A glutamate on a loop is the most distinctive residue of this site on the target, a bacterial DUF302 domain-containing protein. It sits between hydrophobic residues, near a helix bearing an arginine and a lysine.

The target sequence: MKCGLKKKVTLPFAQSIANIKKELSNEGFLVLTEFNMRAILKDALGVEFESYILLGVLNPAFTHRILISQKEAGIFLPIQIAIYEEFGEIWVCSELASDSMGGAENPQLADIAAEMDISIGRAMERV

The starting antibody Fv: VH: EVKLEESGGGLVQPGGSMKLSCVASGFAFSDKEMNWVRQSPEKGLDWVAEIDAELDNYVTHYAESVKGRFTISRDDSKNSVYLQMNNLRPEDTGIYYCTPDATGLKYWGQGTLVTVSA VL: DVVMTQTPLSLPVSLGDQASISCRSSQSLNKYGGEEYLHWFLQKPGQSPKLLIYKVSNRLSGVPERFSGSGSGTDFTLKISRVEAEDLGVYFCSQTTLVPPTFGGGTKLEIK

The two are predicted to dock like this:
Amino acid sequence: MKCGLKKKVTLPFAQSIANIKKELSNEGFLVLTEFNMRAILKDALGVEFESYILLGVLNPAFTHRILISQKEAGIFLPIQIAIYEEFGEIWVCSELASDSMGGAENPQLADIAAEMDISIGRAMERV
Amino acid sequence: EVKLEESGGGLVQPGGSMKLSCVASGFAFSDKEMNWVRQSPEKGLDWVAEIDAELDNYVTHYAESVKGRFTISRDDSKNSVYLQMNNLRPEDTGIYYCTPDATGLKYWGQGTLVTVSA
Amino acid sequence: DVVMTQTPLSLPVSLGDQASISCRSSQSLNKYGGEEYLHWFLQKPGQSPKLLIYKVSNRLSGVPERFSGSGSGTDFTLKISRVEAEDLGVYFCSQTTLVPPTFGGGTKLEIK
């Protein structure tokens, strides 16, 4: 299984997180959740892990349109974006709304998901 | 290139105190957890303490043998990590190394010798 | 804490011999799956430890091909196919999979 968009970034880890948050904000996304997976795994299991931050992001305007179109689609929000280190390289990996909400059963929801994907894509291009 | 330089070691009597320093360069210091590891002829290499990165809220952990006596700290603006050692015992004698990033232990400095002797 | 047990404690060899050093962990280093952070170091007199092999089998850049690492779970091995004089010293294994990092007691590779 592949994430929807994946990009290698060149800034140091903490700066990369700040940068993706800034670019998401420029596209109207709020960061609602932030999980430090390295810290969670160390605390829960006593294992070391490379740096890993999982962001849950949500654009209110898109969310309102999604929930009006199909209320149960809220289970696919917020959109997850992972920032992680692997062998000294730093990656940003985003899911796409169309992967969960782009099904043919609700064309209106699929269109909204496609628009949201374009917005996420613009943020990803700038990091 | 990563460089690590430990300092502050020397001779101290049992019950005494000492503060070690380590200055690092060549990597994004504030992104990395920092560790103190010591080496003695009796016990070989043993981990002493860690302090996590800023993103991990600077959480500290200590080996049971030093808990309550040693304090690890860092100053990211100076690319430095410190080890305050109190109530020193002869078994604390050894060469003390600072090392970044516990997942690999790739980089080691030259170490600083601590001798605890009456 | 994970106890790392190295054998033998001393390994006398002739130059050109194959050498094999064992490292055992008290807990599986793949307990939760994923990568095993088991490393091998060489320490020469008066020097700090030098990383040779990281994550079981990966040679650090500049380490000769005669060094190889293998193993999984609780049992790990470092092999030197043809010992050279520059290989003499004390070898340590270390695990950084589980907190805290722990080290083997060392194996001295020395001339017979």

Residues are numbered sequentially along each chain. All structures and binding effects here are model predictions, and experiments might show otherwise. Each design is built on, and compared with, the best so far, called the working design.

The first design has glutamine in place of heavy-chain Glu33 and lysine in place of light-chain Thr97. Their earlier contacts are unknown, since the starting antibody cannot be placed reliably on the target. Predicted binding is stronger, and this becomes the working design. Gln33 grazes target Lys42 and Glu48, while Lys97 forms a backbone-to-backbone hydrogen bond with Glu48. Removing an acid near Glu48 may ease repulsion, though either mutation could be responsible.

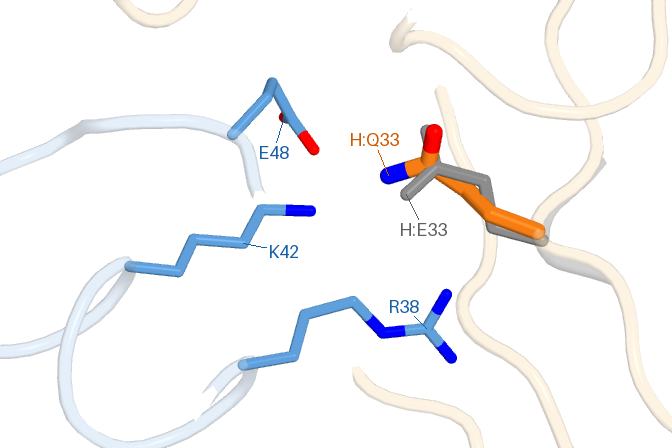
Glutamine in place of heavy-chain Glu33 near target Arg38, Lys42 and Glu48, with the old side chain gray, the new orange and the target blue. In every panel, a dashed line is a polar contact in that particular model; some don't hold up in repeat predictions, and the text doesn't count them.

Next come glutamate in place of heavy-chain Asp52, which forms a salt bridge with target Lys42, and phenylalanine in place of light-chain Leu98, which brushes target Gly46 and Val47. The result is a better predicted binder, and both are kept. Glu52 bridges to Arg38 as well as Lys42, despite lying near Glu48, and Phe98 packs against Val47. Longer reach and a broader hydrophobic surface may both contribute.

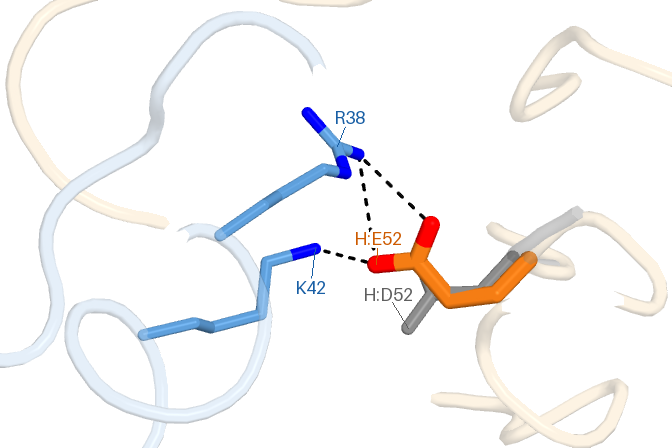
Glutamate in place of heavy-chain Asp52, with target Arg38 and Lys42.

Arginine in place of light-chain Tyr37 replaces a ring that only skims target Glu50. This mutation is predicted to stabilize the complex and joins the working design. Arg37 hydrogen-bonds to the backbone of target Glu48, and light-chain Lys97 now lies against Val47. A long, positive hydrogen-bond donor plausibly suits this acidic loop.

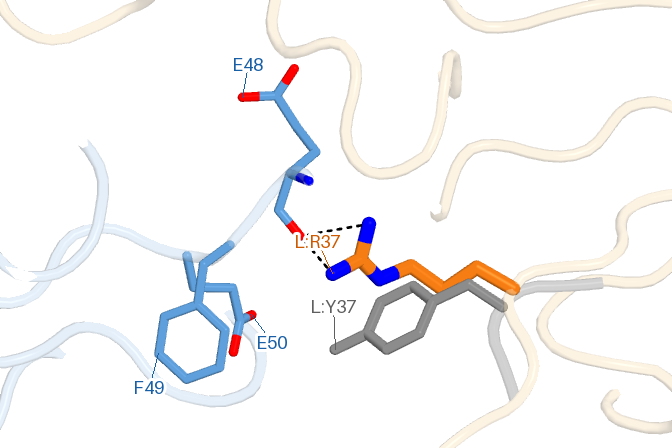
Arginine in place of light-chain Tyr37, with target Glu48, Phe49 and Glu50.

Serine in place of heavy-chain Ala53 alters a CDR-H2 residue with no lasting target contact. Predicted binding is essentially unchanged, and alanine stays. The serine finds no partner either, although heavy-chain Leu55 trades target Ala14 for Ile53, apparently an even exchange.

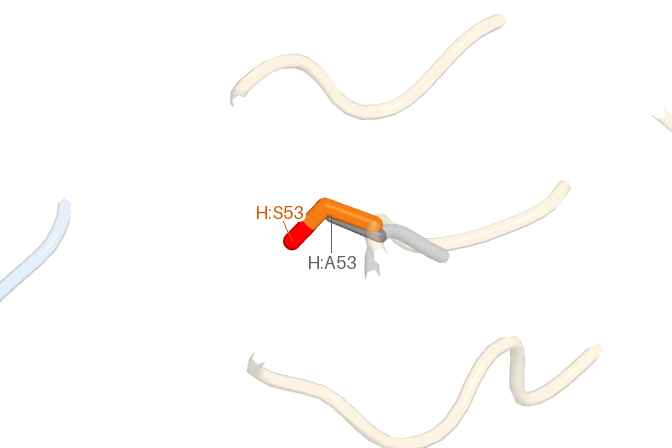
Serine in place of heavy-chain Ala53, with no target residue close enough to draw.

Another design combines glycine in place of heavy-chain Asp31, proline in place of heavy-chain Thr103 and tyrosine in place of light-chain Phe98. Asp31 rests on target Phe13 and hydrogen-bonds to the backbone of Phe13 and Ala14, Thr103 packs against Glu48, and Phe98 against Val47. This is a far poorer predicted binder and is discarded. No dependable arrangement of the complex emerges. Glycine removes a hydrogen-bonding side chain and proline may distort CDR-H3, but the causes cannot be separated.

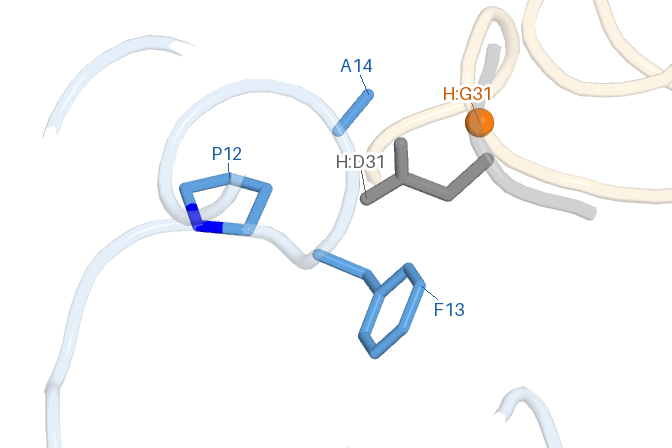
Glycine in place of heavy-chain Asp31, with target Pro12, Phe13 and Ala14.

Light-chain Thr96 makes only glancing contact with target Glu48. With valine in its place, predicted binding holds about level, and the working design stands. Valine's contact is just as faint, suggesting that the hydroxyl matters little. Heavy-chain Asp31 gains a contact with target Pro12, without evident benefit.

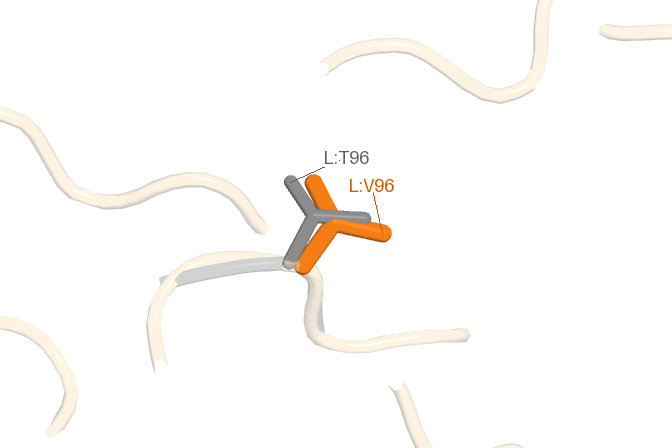
Valine in place of light-chain Thr96, with no target residue close enough to draw.

Glutamate in place of heavy-chain Gln33 is paired with tyrosine in place of light-chain Phe98. The glutamine lightly touches target Arg38, Lys42 and Glu48, and the phenylalanine lies on Val47. The pair is predicted to destabilize the complex and is dropped. Glu33 gains salt bridges with Arg38 and Lys42 but sits near the like-charged Glu48. Tyr98 still meets Val47, yet light-chain Lys97 and Val99 lose their packing on Val47 and Gly46, respectively. Repulsion or looser packing may outweigh the new bridges.

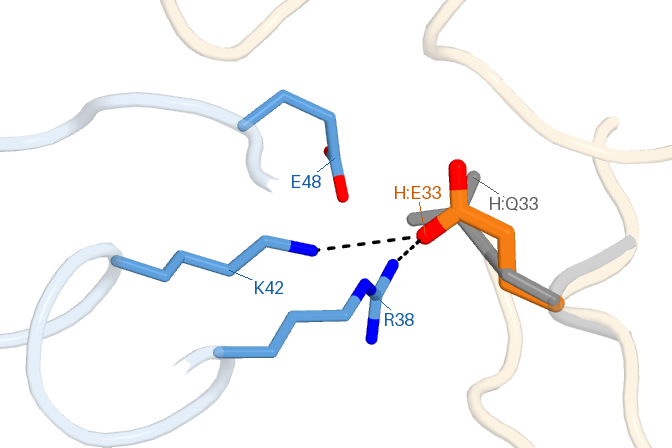
Glutamate in place of heavy-chain Gln33, with target Arg38, Lys42 and Glu48.

Arginine in place of heavy-chain Lys106 changes a CDR-H3 residue that does not consistently reach the target. Predicted binding is much the same, so lysine remains. Arginine also lacks a steady contact and preserves the charge, which probably explains the indifference.

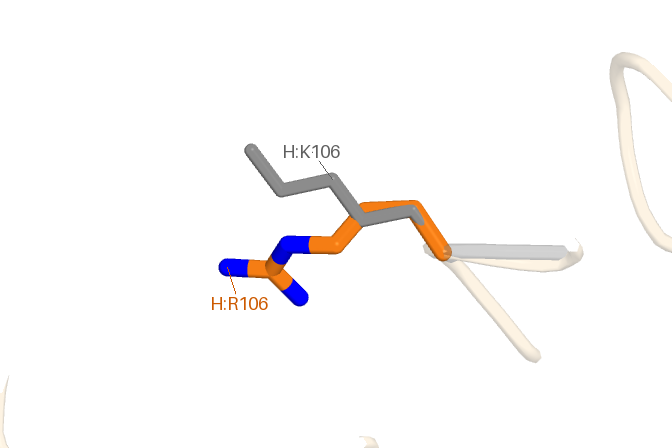
Arginine in place of heavy-chain Lys106, with no target residue close enough to draw.

The next design has tyrosine in place of heavy-chain Ala28, asparagine in place of light-chain Thr96 and histidine in place of light-chain Lys97. Ala28 packs against target Pro12, Thr96 grazes Glu48, and Lys97 holds Val47 and the Glu48 backbone. Predicted binding is weaker, and none is retained. All these contacts survive, and Tyr28 adds a hydrogen bond to target Gln15. However, heavy-chain Ala102 and light-chain Arg37 lose hold of Glu48, and heavy-chain Asp101 brings negative charge near it. The cost seems to arise around that glutamate.

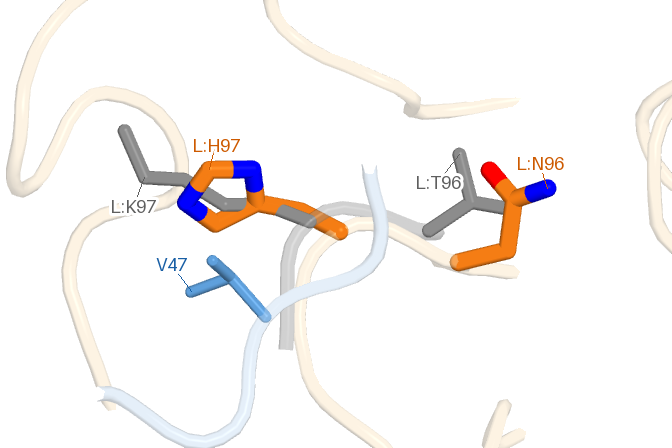
Histidine in place of light-chain Lys97 and asparagine in place of Thr96, with target Val47.

Serine in place of heavy-chain Ala53 returns, alongside aspartate in place of heavy-chain Asn57 and aspartate in place of light-chain Glu35. Of the old residues only Glu35 meets the target, faintly, at Phe87. The combination is a better predicted binder and becomes the working design. None of the new residues makes a stable target contact. Heavy-chain Leu55 again shifts from Ala14 to Ile53, and loses a backbone hydrogen bond to target Asn36. The contacts do not explain the gain, and the serine alone made no appreciable difference.

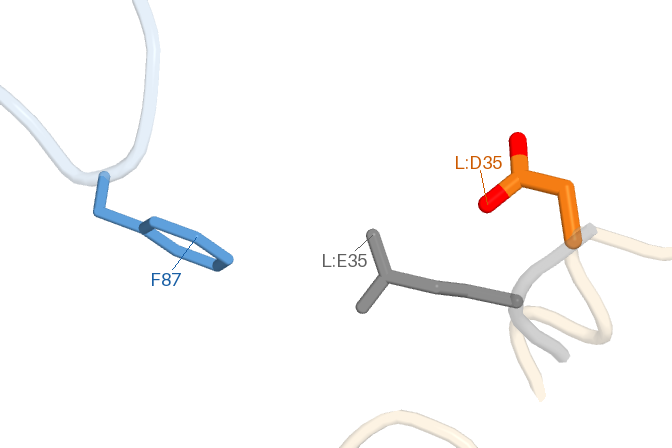
Aspartate in place of light-chain Glu35, with target Phe87.

Then come asparagine in place of heavy-chain Asp31, glutamine in place of heavy-chain Glu50 and phenylalanine in place of light-chain Tyr32. Asp31 bonds to the backbone of target Phe13 and Ala14, Glu50 pairs with Lys42 close to Glu48, and Tyr32 covers Leu45 and Val47. Predicted binding is much weaker, and all are set aside. Asn31 packs on Phe13 and Ala14 but bonds only to Ala14, Gln50 reduces the salt bridge to a hydrogen bond, and Phe32 keeps its packing. The lost charges are the likelier cause, as carboxylates suit both lysine and the backbone amides at the start of a helix.

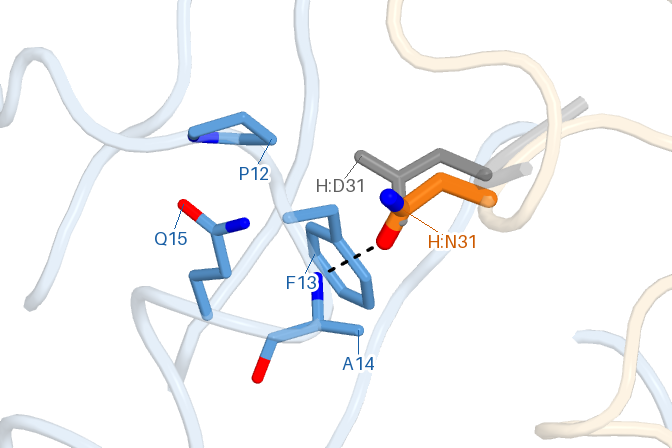
Asparagine in place of heavy-chain Asp31, with target Pro12, Phe13, Ala14 and Gln15.

Phenylalanine in place of heavy-chain Asp56 accompanies aspartate in place of light-chain Phe98. Asp56 hydrogen-bonds to target Asn36 and pairs with Arg38, while Phe98 sits against Val47. These mutations are predicted to destabilize the complex greatly and are rejected. Phe56 merely packs against Asn36, Arg38 and Ser51, and Asp98 scarcely reaches Gly46 and Val47. Light-chain Arg37 gains a salt bridge to target Glu50, but it and heavy-chain Gln33 lose their bonds to Glu48, and light-chain Lys97 leaves Val47. Each new side chain appears mismatched to its surroundings.

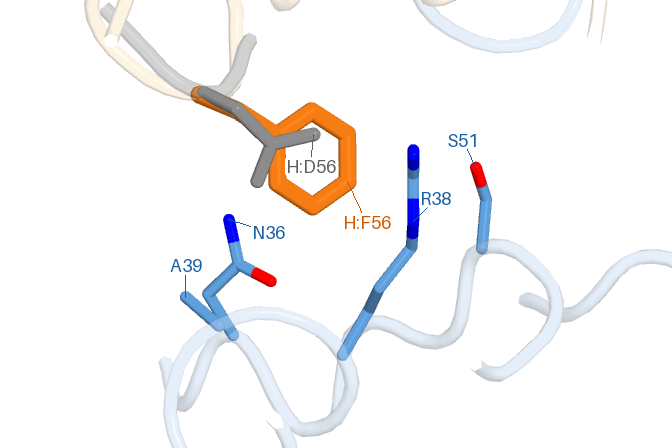
Phenylalanine in place of heavy-chain Asp56, with target Asn36, Arg38, Ala39 and Ser51.

Glutamate in place of heavy-chain Gln33, which by now hydrogen-bonds to target Glu48, is tried with glycine in place of light-chain Lys97, which touches Val47 and the Glu48 backbone. The result, a far poorer predicted binder, is not kept. Glu33 again bridges to Arg38 and Lys42 beside Glu48. Gly97 retains the backbone bond without the packing, and light-chain Arg37 loses its bond to Glu48. Adding an acid while removing a base probably disfavors this acidic loop.

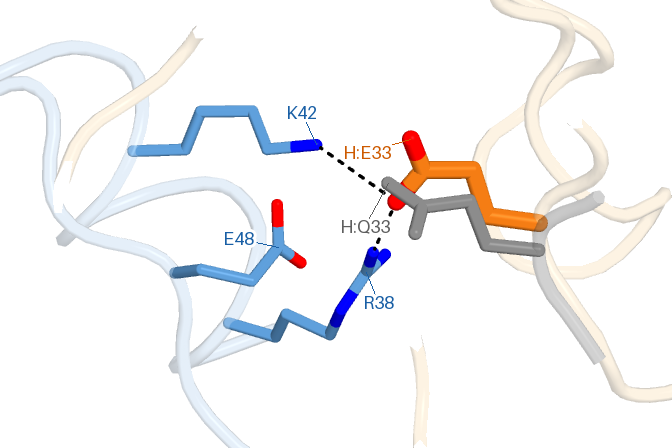
Glutamate in place of heavy-chain Gln33, with target Arg38, Lys42 and Glu48.

Phenylalanine in place of heavy-chain Ala28, which rests on target Pro12, comes with tyrosine in place of light-chain Phe98, which rests on Val47. Predicted binding weakens, and the working design stays. Both rings keep those contacts, but light-chain Lys97 loses Val47, as it did when Tyr98 accompanied Glu33. The added hydroxyl may unsettle CDR-L3, though bulk at position 28 could also be costly.

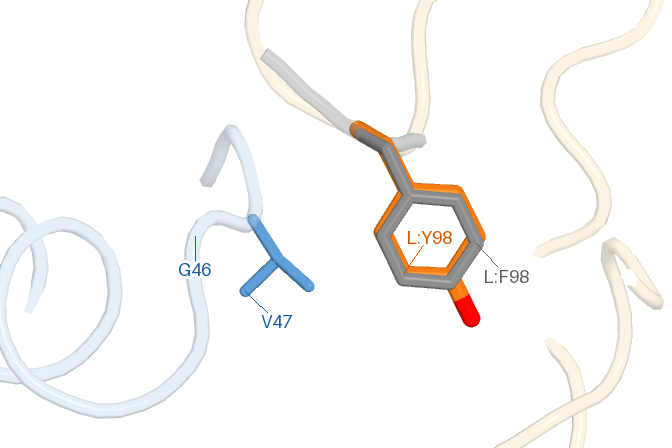
Tyrosine in place of light-chain Phe98, with target Gly46 and Val47.

Serine in place of light-chain Lys97 is combined with glutamate in place of heavy-chain Gln33, changing two residues bonded to target Glu48. Predicted binding is far weaker, so neither is adopted. Ser97 keeps the backbone bond but lacks lysine's packing on Val47, and Glu33 repeats its salt bridges and its approach to Glu48. Light-chain Arg37 holds its bond this time, suggesting that charge and packing matter in themselves.

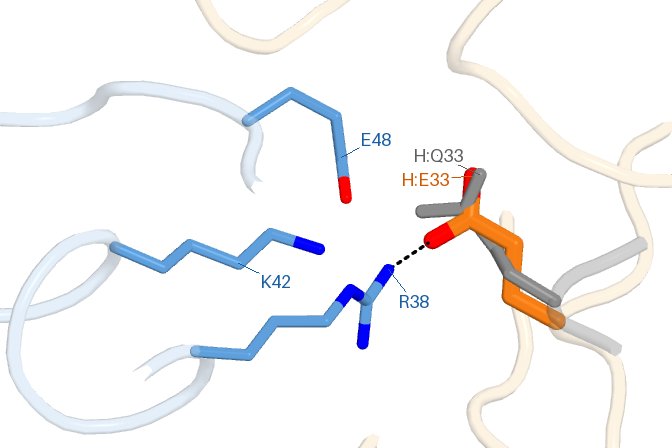
Glutamate in place of heavy-chain Gln33, with target Arg38, Lys42 and Glu48.

Threonine goes in place of both heavy-chain Gln33, bonded to target Glu48, and light-chain Lys97, in contact with Val47 and Glu48. This is a poorer predicted binder and is passed over. Thr33 bonds to Arg38 instead, and Thr97 keeps only the backbone bond. Light-chain Arg37 releases Glu48 as heavy-chain Asp101 approaches it. With no acid added, the loss suggests that the longer glutamine and lysine offer useful reach.

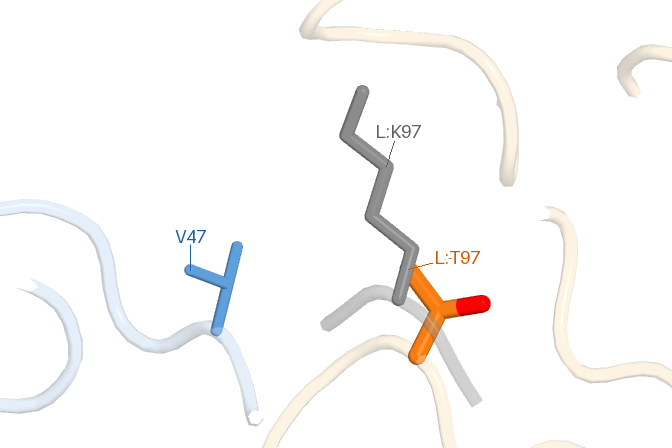
Threonine in place of light-chain Lys97, with target Val47.

The best design overall carries heavy-chain Gln33, Glu52, Ser53 and Asp57, and light-chain Asp35, Arg37, Lys97 and Phe98. It is a far better predicted binder than the start, although its modelled interface is only moderately certain.

Its sequence: VH: EVKLEESGGGLVQPGGSMKLSCVASGFAFSDKQMNWVRQSPEKGLDWVAEIESELDDYVTHYAESVKGRFTISRDDSKNSVYLQMNNLRPEDTGIYYCTPDATGLKYWGQGTLVTVSA VL: DVVMTQTPLSLPVSLGDQASISCRSSQSLNKYGGDERLHWFLQKPGQSPKLLIYKVSNRLSGVPERFSGSGSGTDFTLKISRVEAEDLGVYFCSQTKFVPPTFGGGTKLEIK

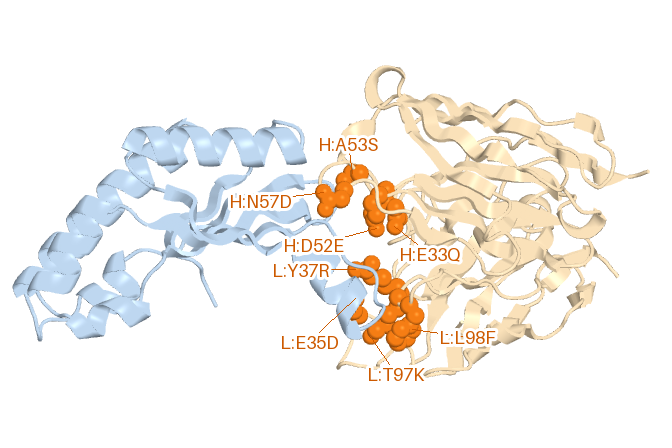
The whole final complex, with the target pale blue, the binder pale orange and side chains that differ from the start as orange spheres.

The predictions favor a binder that surrounds target Glu48 with hydrogen-bond donors: neutral glutamine at heavy-chain 33, arginine at light-chain 37 and the backbone of light-chain Lys97. Of these side chains, only the arginine is tested alone. Target Val47 is best met by the light chain's Tyr32, Phe98 and long Lys97, with Val99 bonding to the Gly46 backbone. Target Arg38 and Lys42 call for acids at heavy-chain 50, 52 and 56. At the neighboring helix, heavy-chain Asp31 engages the backbone of Phe13 and Ala14, and hydrophobic Leu55 covers Phe13, Ile17 and Ile53.

On the evidence of combined mutations, the predictions disfavor removing those acids, adding one at heavy-chain 33, replacing light-chain Lys97, and putting tyrosine or aspartate at light-chain 98 or a large ring at heavy-chain 28. Here, extra salt bridges do not appear to compensate for a loosened hold on Val47 and Glu48.